Designing a minibinder against ribosome-binding factor A

The target is ribosome-binding factor A from Bacillota, with this sequence: MASHRNEKINGLIQRELSLIIIHKMKDTRITDSNVSITRVKASSDLKTATVYVSIVGDENQKKIVLELLNNAKSFLRSSLGQVITVHSVPALVFEIDNSIEYGMHIESILQSLKDDKKSKDQNEENS

We start from this minibinder: SPPLTTGQKIARVEQAGRDWRAEQLQLDDKMFAAGGDEAAKEEVRREQRESTDRFQARVDAILAQ

Structure prediction before any mutation:
Amino acid sequence: MASHRNEKINGLIQRELSLIIIHKMKDTRITDSNVSITRVKASSDLKTATVYVSIVGDENQKKIVLELLNNAKSFLRSSLGQVITVHSVPALVFEIDNSIEYGMHIESILQSLKDDKKSKDQNEENS
Amino acid sequence: SPPLTTGQKIARVEQAGRDWRAEQLQLDDKMFAAGGDEAAKEEVRREQRESTDRFQARVDAILAQ
Repeated sequence: MASHRNEKINGLIQRELSLIIIHKMKDTRITDSNVSITRVKASSDLKTATVYVSIVGDENQKKIVLELLNNAKSFLRSSLGQVITVHSVPALVFEIDNSIEYGMHIESILQSLKDDKKSKDQNEENS
Repeated sequence: SPPLTTGQKIARVEQAGRDWRAEQLQLDDKMFAAGGDEAAKEEVRREQRESTDRFQARVDAILAQ
């Protein structure tokens, strides 16, 4: 029961908060970094929600953008409360999600291994 | 020990990725448990980086075989 409610709230927050960030956070450091919410994890008591974000940039740029988001968390929570109809809007905490970068890195490694195999198959010789 | 085939390397890299993701999900739970304790949250961030470093080292070792 709590797990089903958390899944619904996670999806609702992800969708609505993505729109709020696009429309209300106009700092060019945020807009230029292509901030994307990758997942939301609300606590079992629904008092807090961790919002995982993918940020385009080097490590310094990611730290700056993450700090900007966390400095705005009360404003973003208030904005979220205006558009969702839950009993209590959880407090927001923003964290970096590196899983997309590592997924792309893994995929690149796997593609390189597959290309190497194809090259060996094509270079088969009856020497 | 005999070198790994390309298929064996692929399977092991895929498993390493699944293991890394599972560990990151457990660390998400630790982050929630830390609540407002900023020192505890910083410790979880350190653990997340260490988990990622171990994952990379594991992948490098697989590729070297």

Every structure and binding verdict here comes from computation, not experiment.

Our first trial is L25R, in the binder's first helix, and it is predicted to be tolerated. The leucine has no steady contact with the target, and the arginine puts a positive charge near the target's R39. Like charges repel, but no real penalty shows here. The starting design remains the running best.

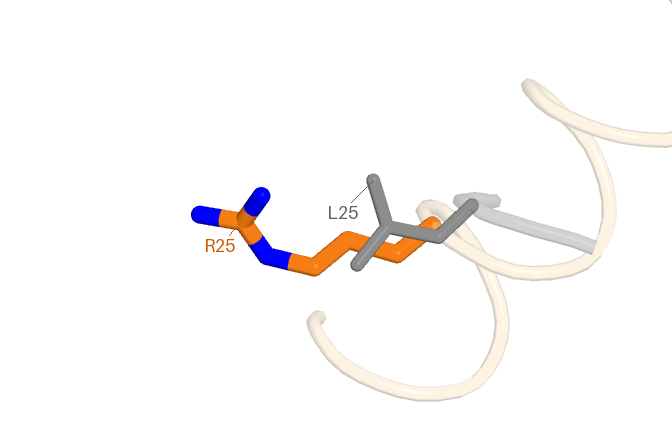
Binder mutation L25R, with the old side chain gray and the new one orange; target residues, blue in close-ups, are too distant to be drawn here. The close-ups each come from a single predicted structure, whose polar contacts are dashed; a bond that most other predictions lack is treated as absent in the text.

Next comes V13W, in the same helix, and predicted affinity decreases. The valine rests against the target's L110, while the tryptophan variant cannot be placed with confidence. The large ring may not fit, though an uncertain structure cannot confirm that.

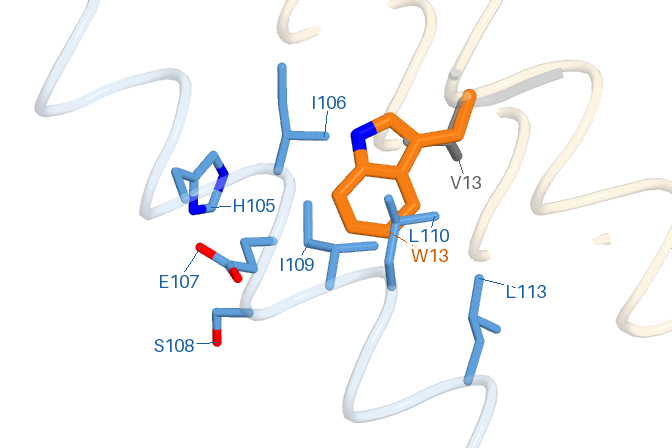
V13W laid onto the earlier design's pose, with target residues including I106, I109, L110 and L113.

Moving to the binder's second helix, K41Y leaves predicted affinity about the same. The lysine only grazes the target's V93 and E95. With tyrosine the binder shifts, and the ring just brushes target T50. Binder V13 picks up target I109 while binder M31 loses target E95, so the changes may cancel.

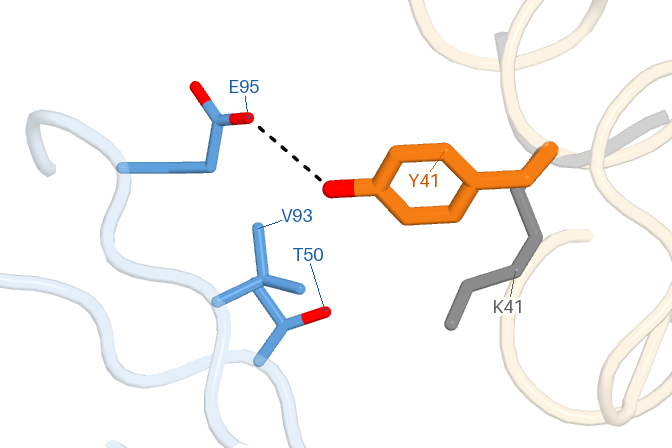
K41Y, with the old binder laid onto the new pose, near target T50, V93 and E95.

L63W, near the end of the second helix, is disfavored by the calculation. The leucine nestles against I109 and L113 on a target helix, and with tryptophan there is no reliable bound structure. This hydrophobic patch may prefer a smaller side chain.

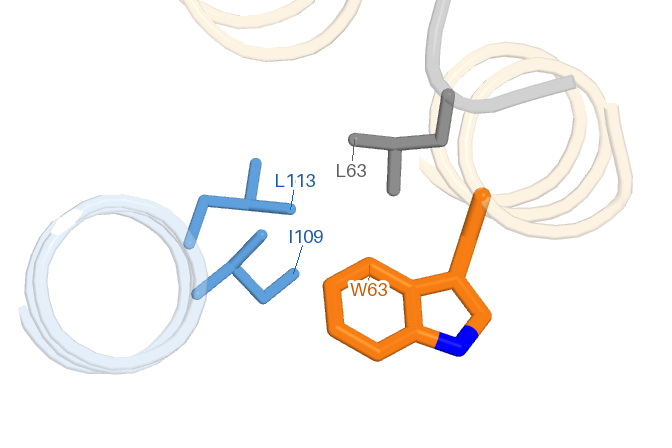
L63W beside target I109 and L113.

Back at binder position 41, we try K41R, and predicted affinity increases. Where lysine scarcely reaches the target's strands, arginine hydrogen bonds to T50, lies against V93 and forms a salt bridge with E95. Its longer reach and broad charged tip probably make this possible. Binder V13 also gains contact with target I109. We carry K41R forward in the running best.

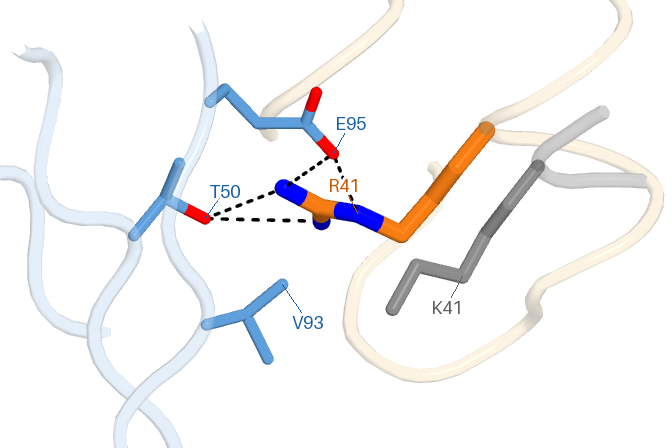
K41R with target T50, V93 and E95.

With L63Y, we have what is expected to be a much weaker binder. The leucine's packing against target I109 and L113 again gives way to an uncertain placement. Both aromatic replacements fare poorly, which suggests that the site suits leucine's compact, branched shape.

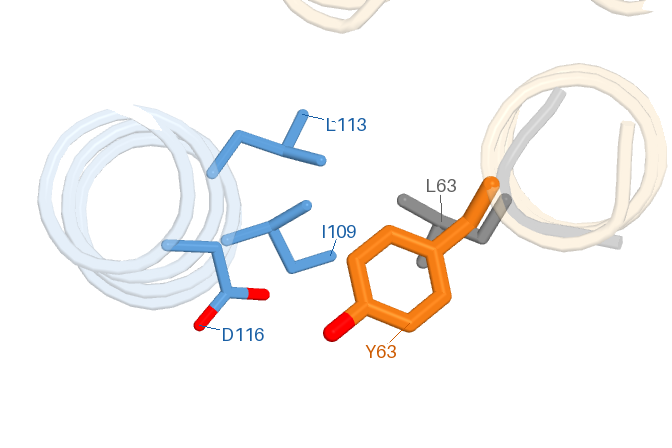
L63Y near target I109, L113 and D116.

T6Q, early in the first helix, is predicted to be tolerated. Threonine touches the target's L113 and K117, and glutamine keeps only K117. The contact with L113 seems dispensable from this position, but with nothing gained we keep threonine.

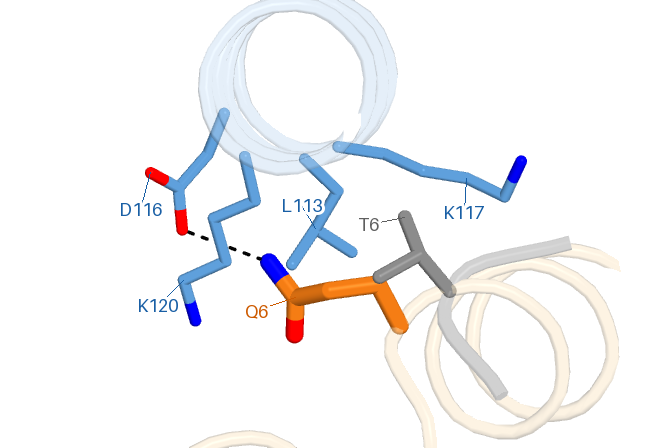
T6Q among target L113, D116, K117 and K120.

Further along that helix, D28N is predicted to be damaging. The aspartate makes a salt bridge with target R39 and leans on target Y52. Asparagine stays against Y52 and adds a backbone hydrogen bond to it, and binder W20 gains target N98. The link to R39 disappears, however, and that is the likely cost.

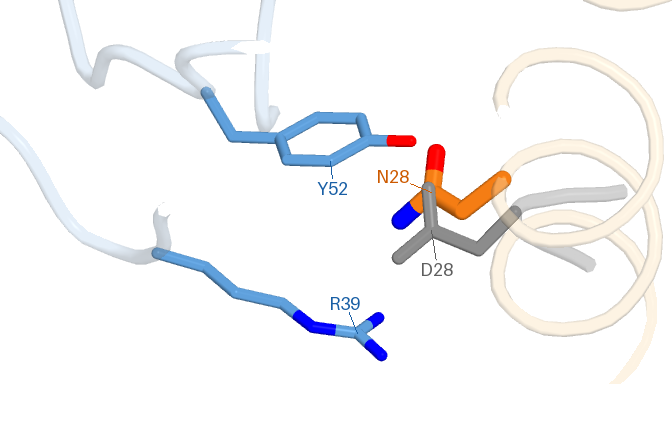
D28N with target R39 and Y52.

At the same position, D28S leaves predicted affinity essentially unchanged. Serine gives up the salt bridge and the packing against target Y52, but it hydrogen bonds to target R39. Comparing all three side chains, we can infer that engaging R39 matters more than carrying a charge. The running best keeps aspartate.

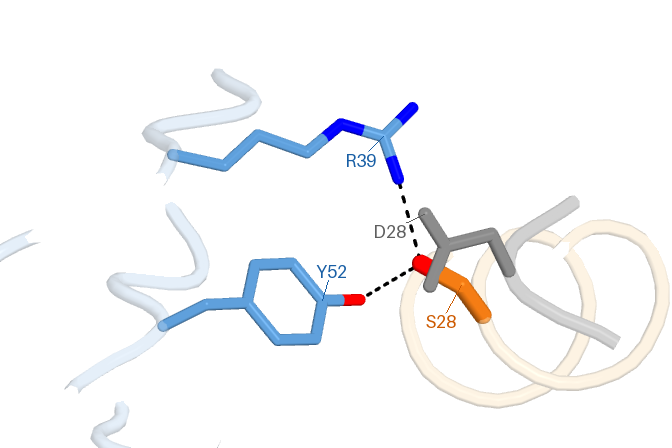
D28S with target R39 and Y52.

Now take F32L, also in the first helix, which is strongly favored by the calculation. Phenylalanine covers the target's K41, A42 and S43. Leucine keeps these and reaches T48 and A49 too, perhaps because it settles against the strands more easily than a rigid ring. Elsewhere, binder Q56 gains packing and hydrogen bonds with target Y102, while binder V13 and F55 let go of target I109 and I106, so the benefit may not be purely local. F32L joins K41R in the running best.

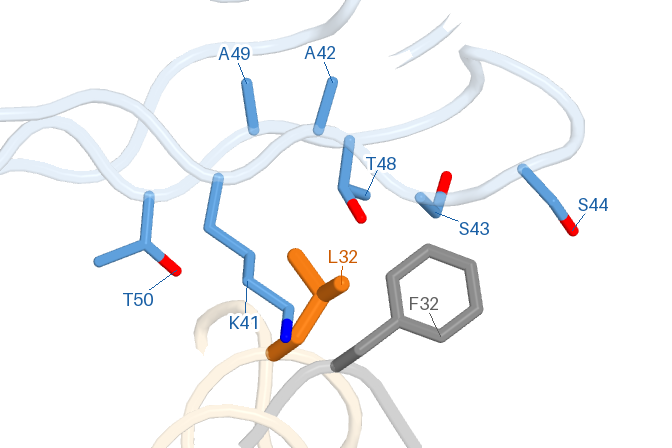
F32L with target residues including K41, A42, S43, T48 and A49.

With E14W, in the first helix, predicted affinity decreases sharply. The glutamate does two jobs, lying against target L110 and pairing with the positive charge of target K114. Tryptophan has no charge to offer and hardly meets L110. Renewed contact between binder F55 and target I106 does not compensate.

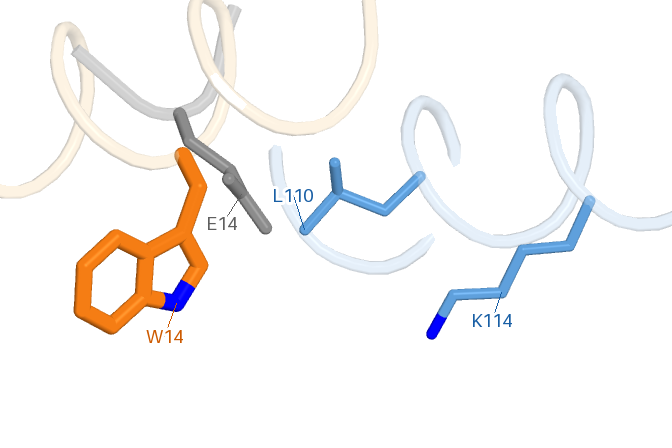
E14W beside target L110 and K114.

M31H, next door to the binder's new leucine, is disfavored by the calculation. Methionine sits against target E95. Histidine keeps that contact and adds target Y52, and binder R41 picks up a hydrogen bond to target T50. But binder L32 loses target T48 and A49, so disturbing the neighbor may outweigh the additions.

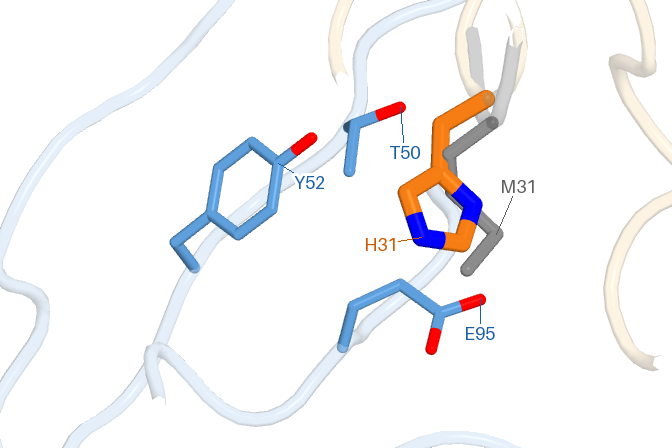
M31H with target T50, Y52 and E95.

A larger ring there, M31Y, is predicted to be very damaging. In place of methionine's contact with target E95, we have no dependable pose to interpret. Together with histidine, this suggests that a flexible chain suits the position better than a ring.

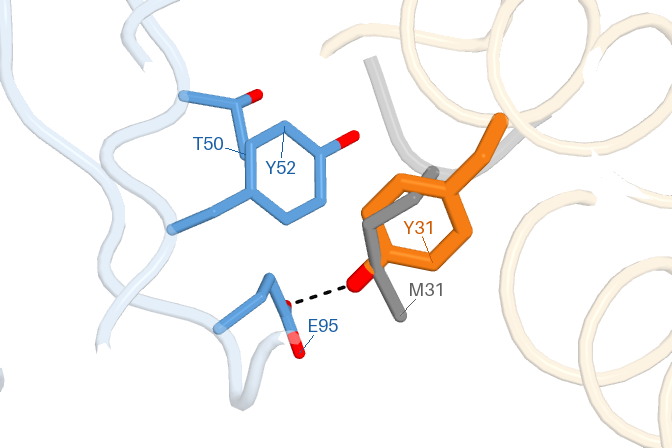
M31Y with target T50, Y52 and E95.

We return to binder position 14 with E14L, and predicted affinity decreases steeply. Leucine preserves the packing against target L110 but cannot form the salt bridge to target K114. Binder I10 and F55 gain packing, while binder L32 and R41 lose some. The missing salt bridge is common to both replacements, which points to the negative charge as the important feature.

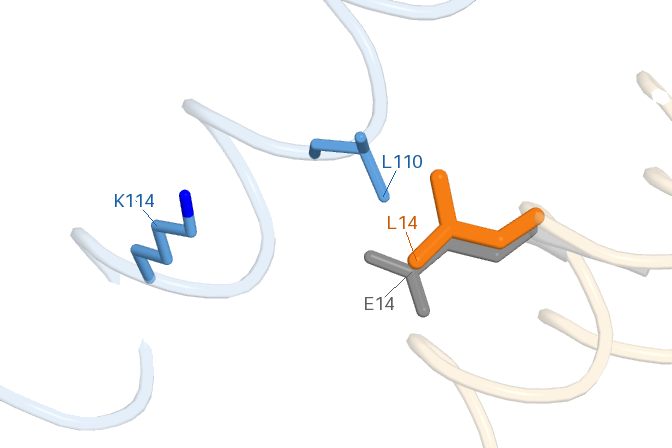
E14L beside target L110 and K114.

D29W, in the first helix, is expected to give a weaker binder. The aspartate forms a salt bridge with the target's K41, whereas tryptophan merely lies against that lysine. Binder L32 also slips away from target T48 and A49. Either loss could account for the result.

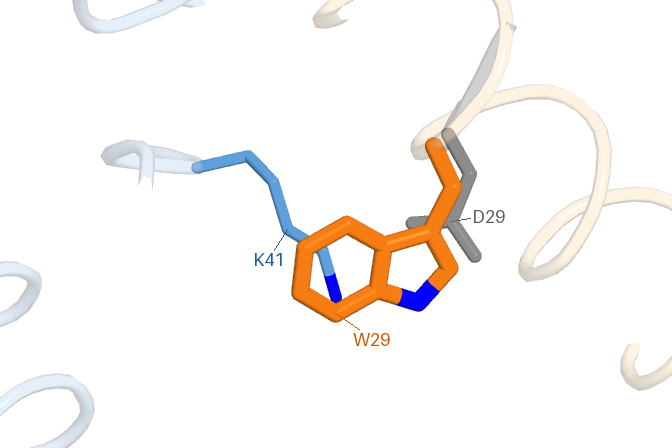
D29W next to the target's K41.

In the second helix, R41Y is strongly disfavored by the calculation. In the running best, arginine contacts target V93, forms a salt bridge with target E95 and hydrogen bonds to the backbone of target F94. Tyrosine retains only V93. Binder Q56 also loses its hydrogen bonds to target Y102, and binder L32 loses target T48. Recall that tyrosine ranks level with lysine, probably because lysine has so little contact to give up.

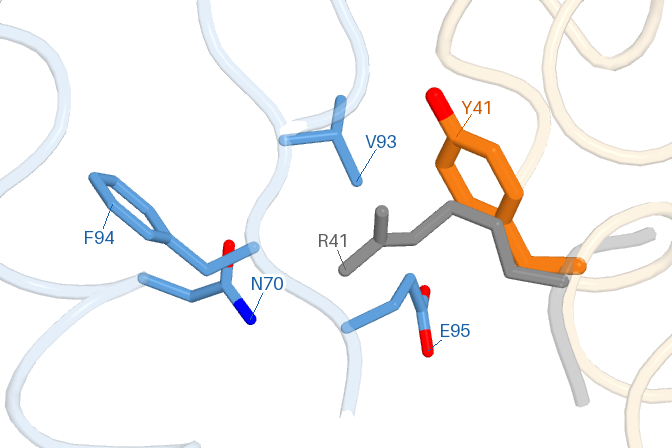
R41Y with target N70, V93, F94 and E95.

F55S, also in the second helix, is predicted to be advantageous. The phenylalanine by now only skims target Y102. Serine packs against that tyrosine and makes both side-chain and backbone hydrogen bonds with it, although binder Q56 gives up a hydrogen bond to the same residue. A small polar group apparently serves better than an underused ring. We add F55S to the running best.

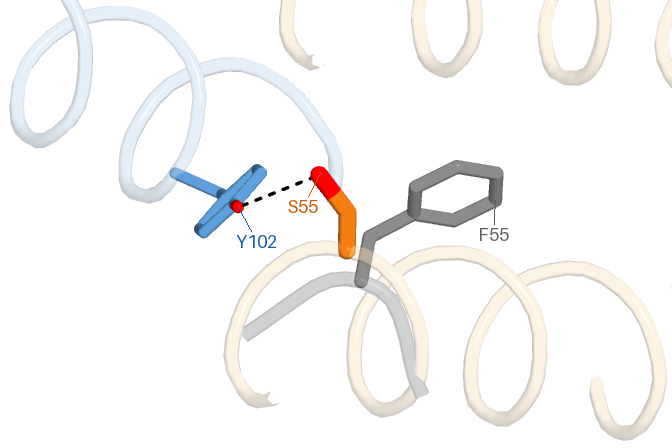
F55S beside target Y102.

With T6D, predicted affinity holds about steady. Threonine touches target L113 and K117 and now hydrogen bonds to target K120. Aspartate keeps K117, drops L113 and forms a salt bridge with K120. That looks like an even trade, and threonine stays.

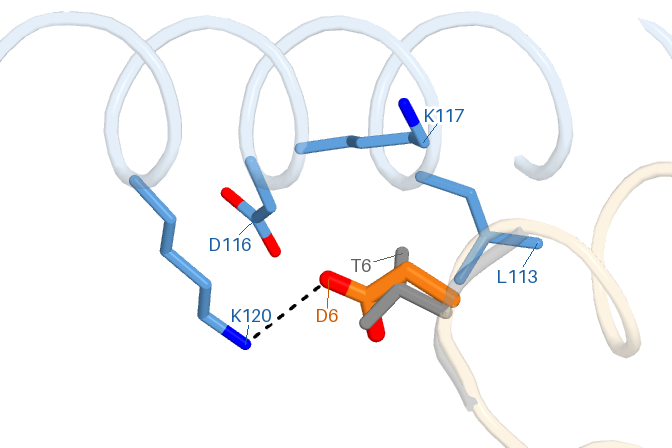
T6D among target L113, D116, K117 and K120.

The mutation R41L is predicted to be damaging. Arginine's packing against target V93 and E95 and its salt bridge to E95 dwindle to a glancing contact with E95. Leucine is shorter and uncharged, which fits our reading that this position needs both reach and positive charge.

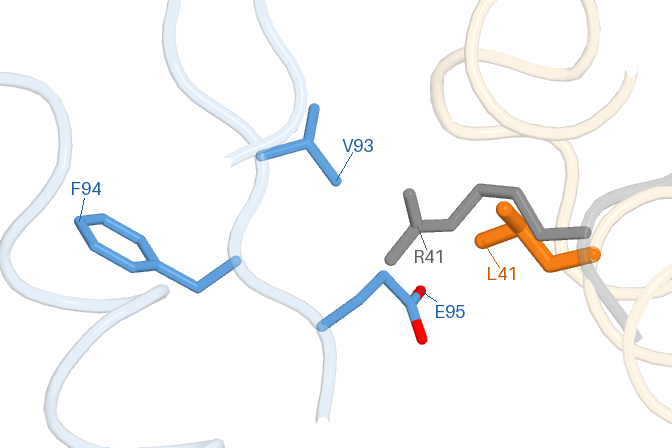
R41L with target V93, F94 and E95.

The overall best design therefore carries F32L, K41R and F55S. Its interface is modelled with confidence, and it is expected to be a much stronger binder than the start. Here is its sequence: SPPLTTGQKIARVEQAGRDWRAEQLQLDDKMLAAGGDEAAREEVRREQRESTDRSQARVDAILAQ

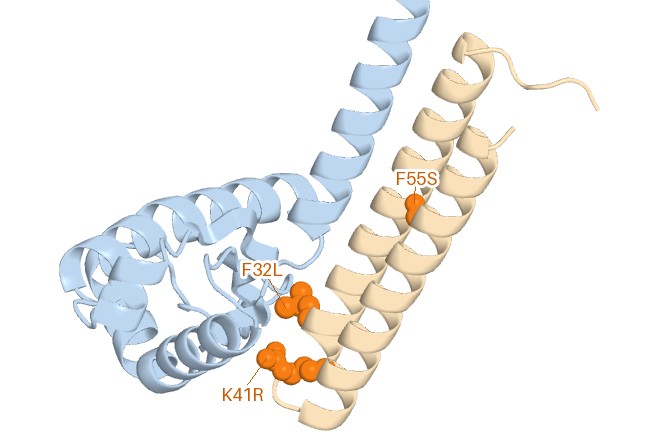
The whole final complex, with the target pale blue, the binder pale orange and the side chains of F32L, K41R and F55S as orange spheres.

So what does this target want from a binder? Along its strands, the predictions favor complementary charges: arginine at binder position 41, joining binder R45 at target E95, and aspartate at 29 for the target's K41. Binder position 28 does best when it engages target R39, through either aspartate or serine. Beside these, the calculation prefers flexible methionine at 31 and leucine over phenylalanine at 32.

Along the target's helical stretch, the predictions favor modest aliphatic side chains, with binder V13 on target L110 and binder L63 on target I109 and L113, together with glutamate at 14 for target K114. Target Y102 is met by binder W20, T52 and Q56, whose replacements are untested, and by a small hydrogen-bonding serine at 55. Binder positions 6 and 25 tolerate the changes tried.

The predictions argue against aromatic rings at binder positions 13, 31 and 63, and against trading the salt bridges at 14, 29 and 41 for uncharged bulk.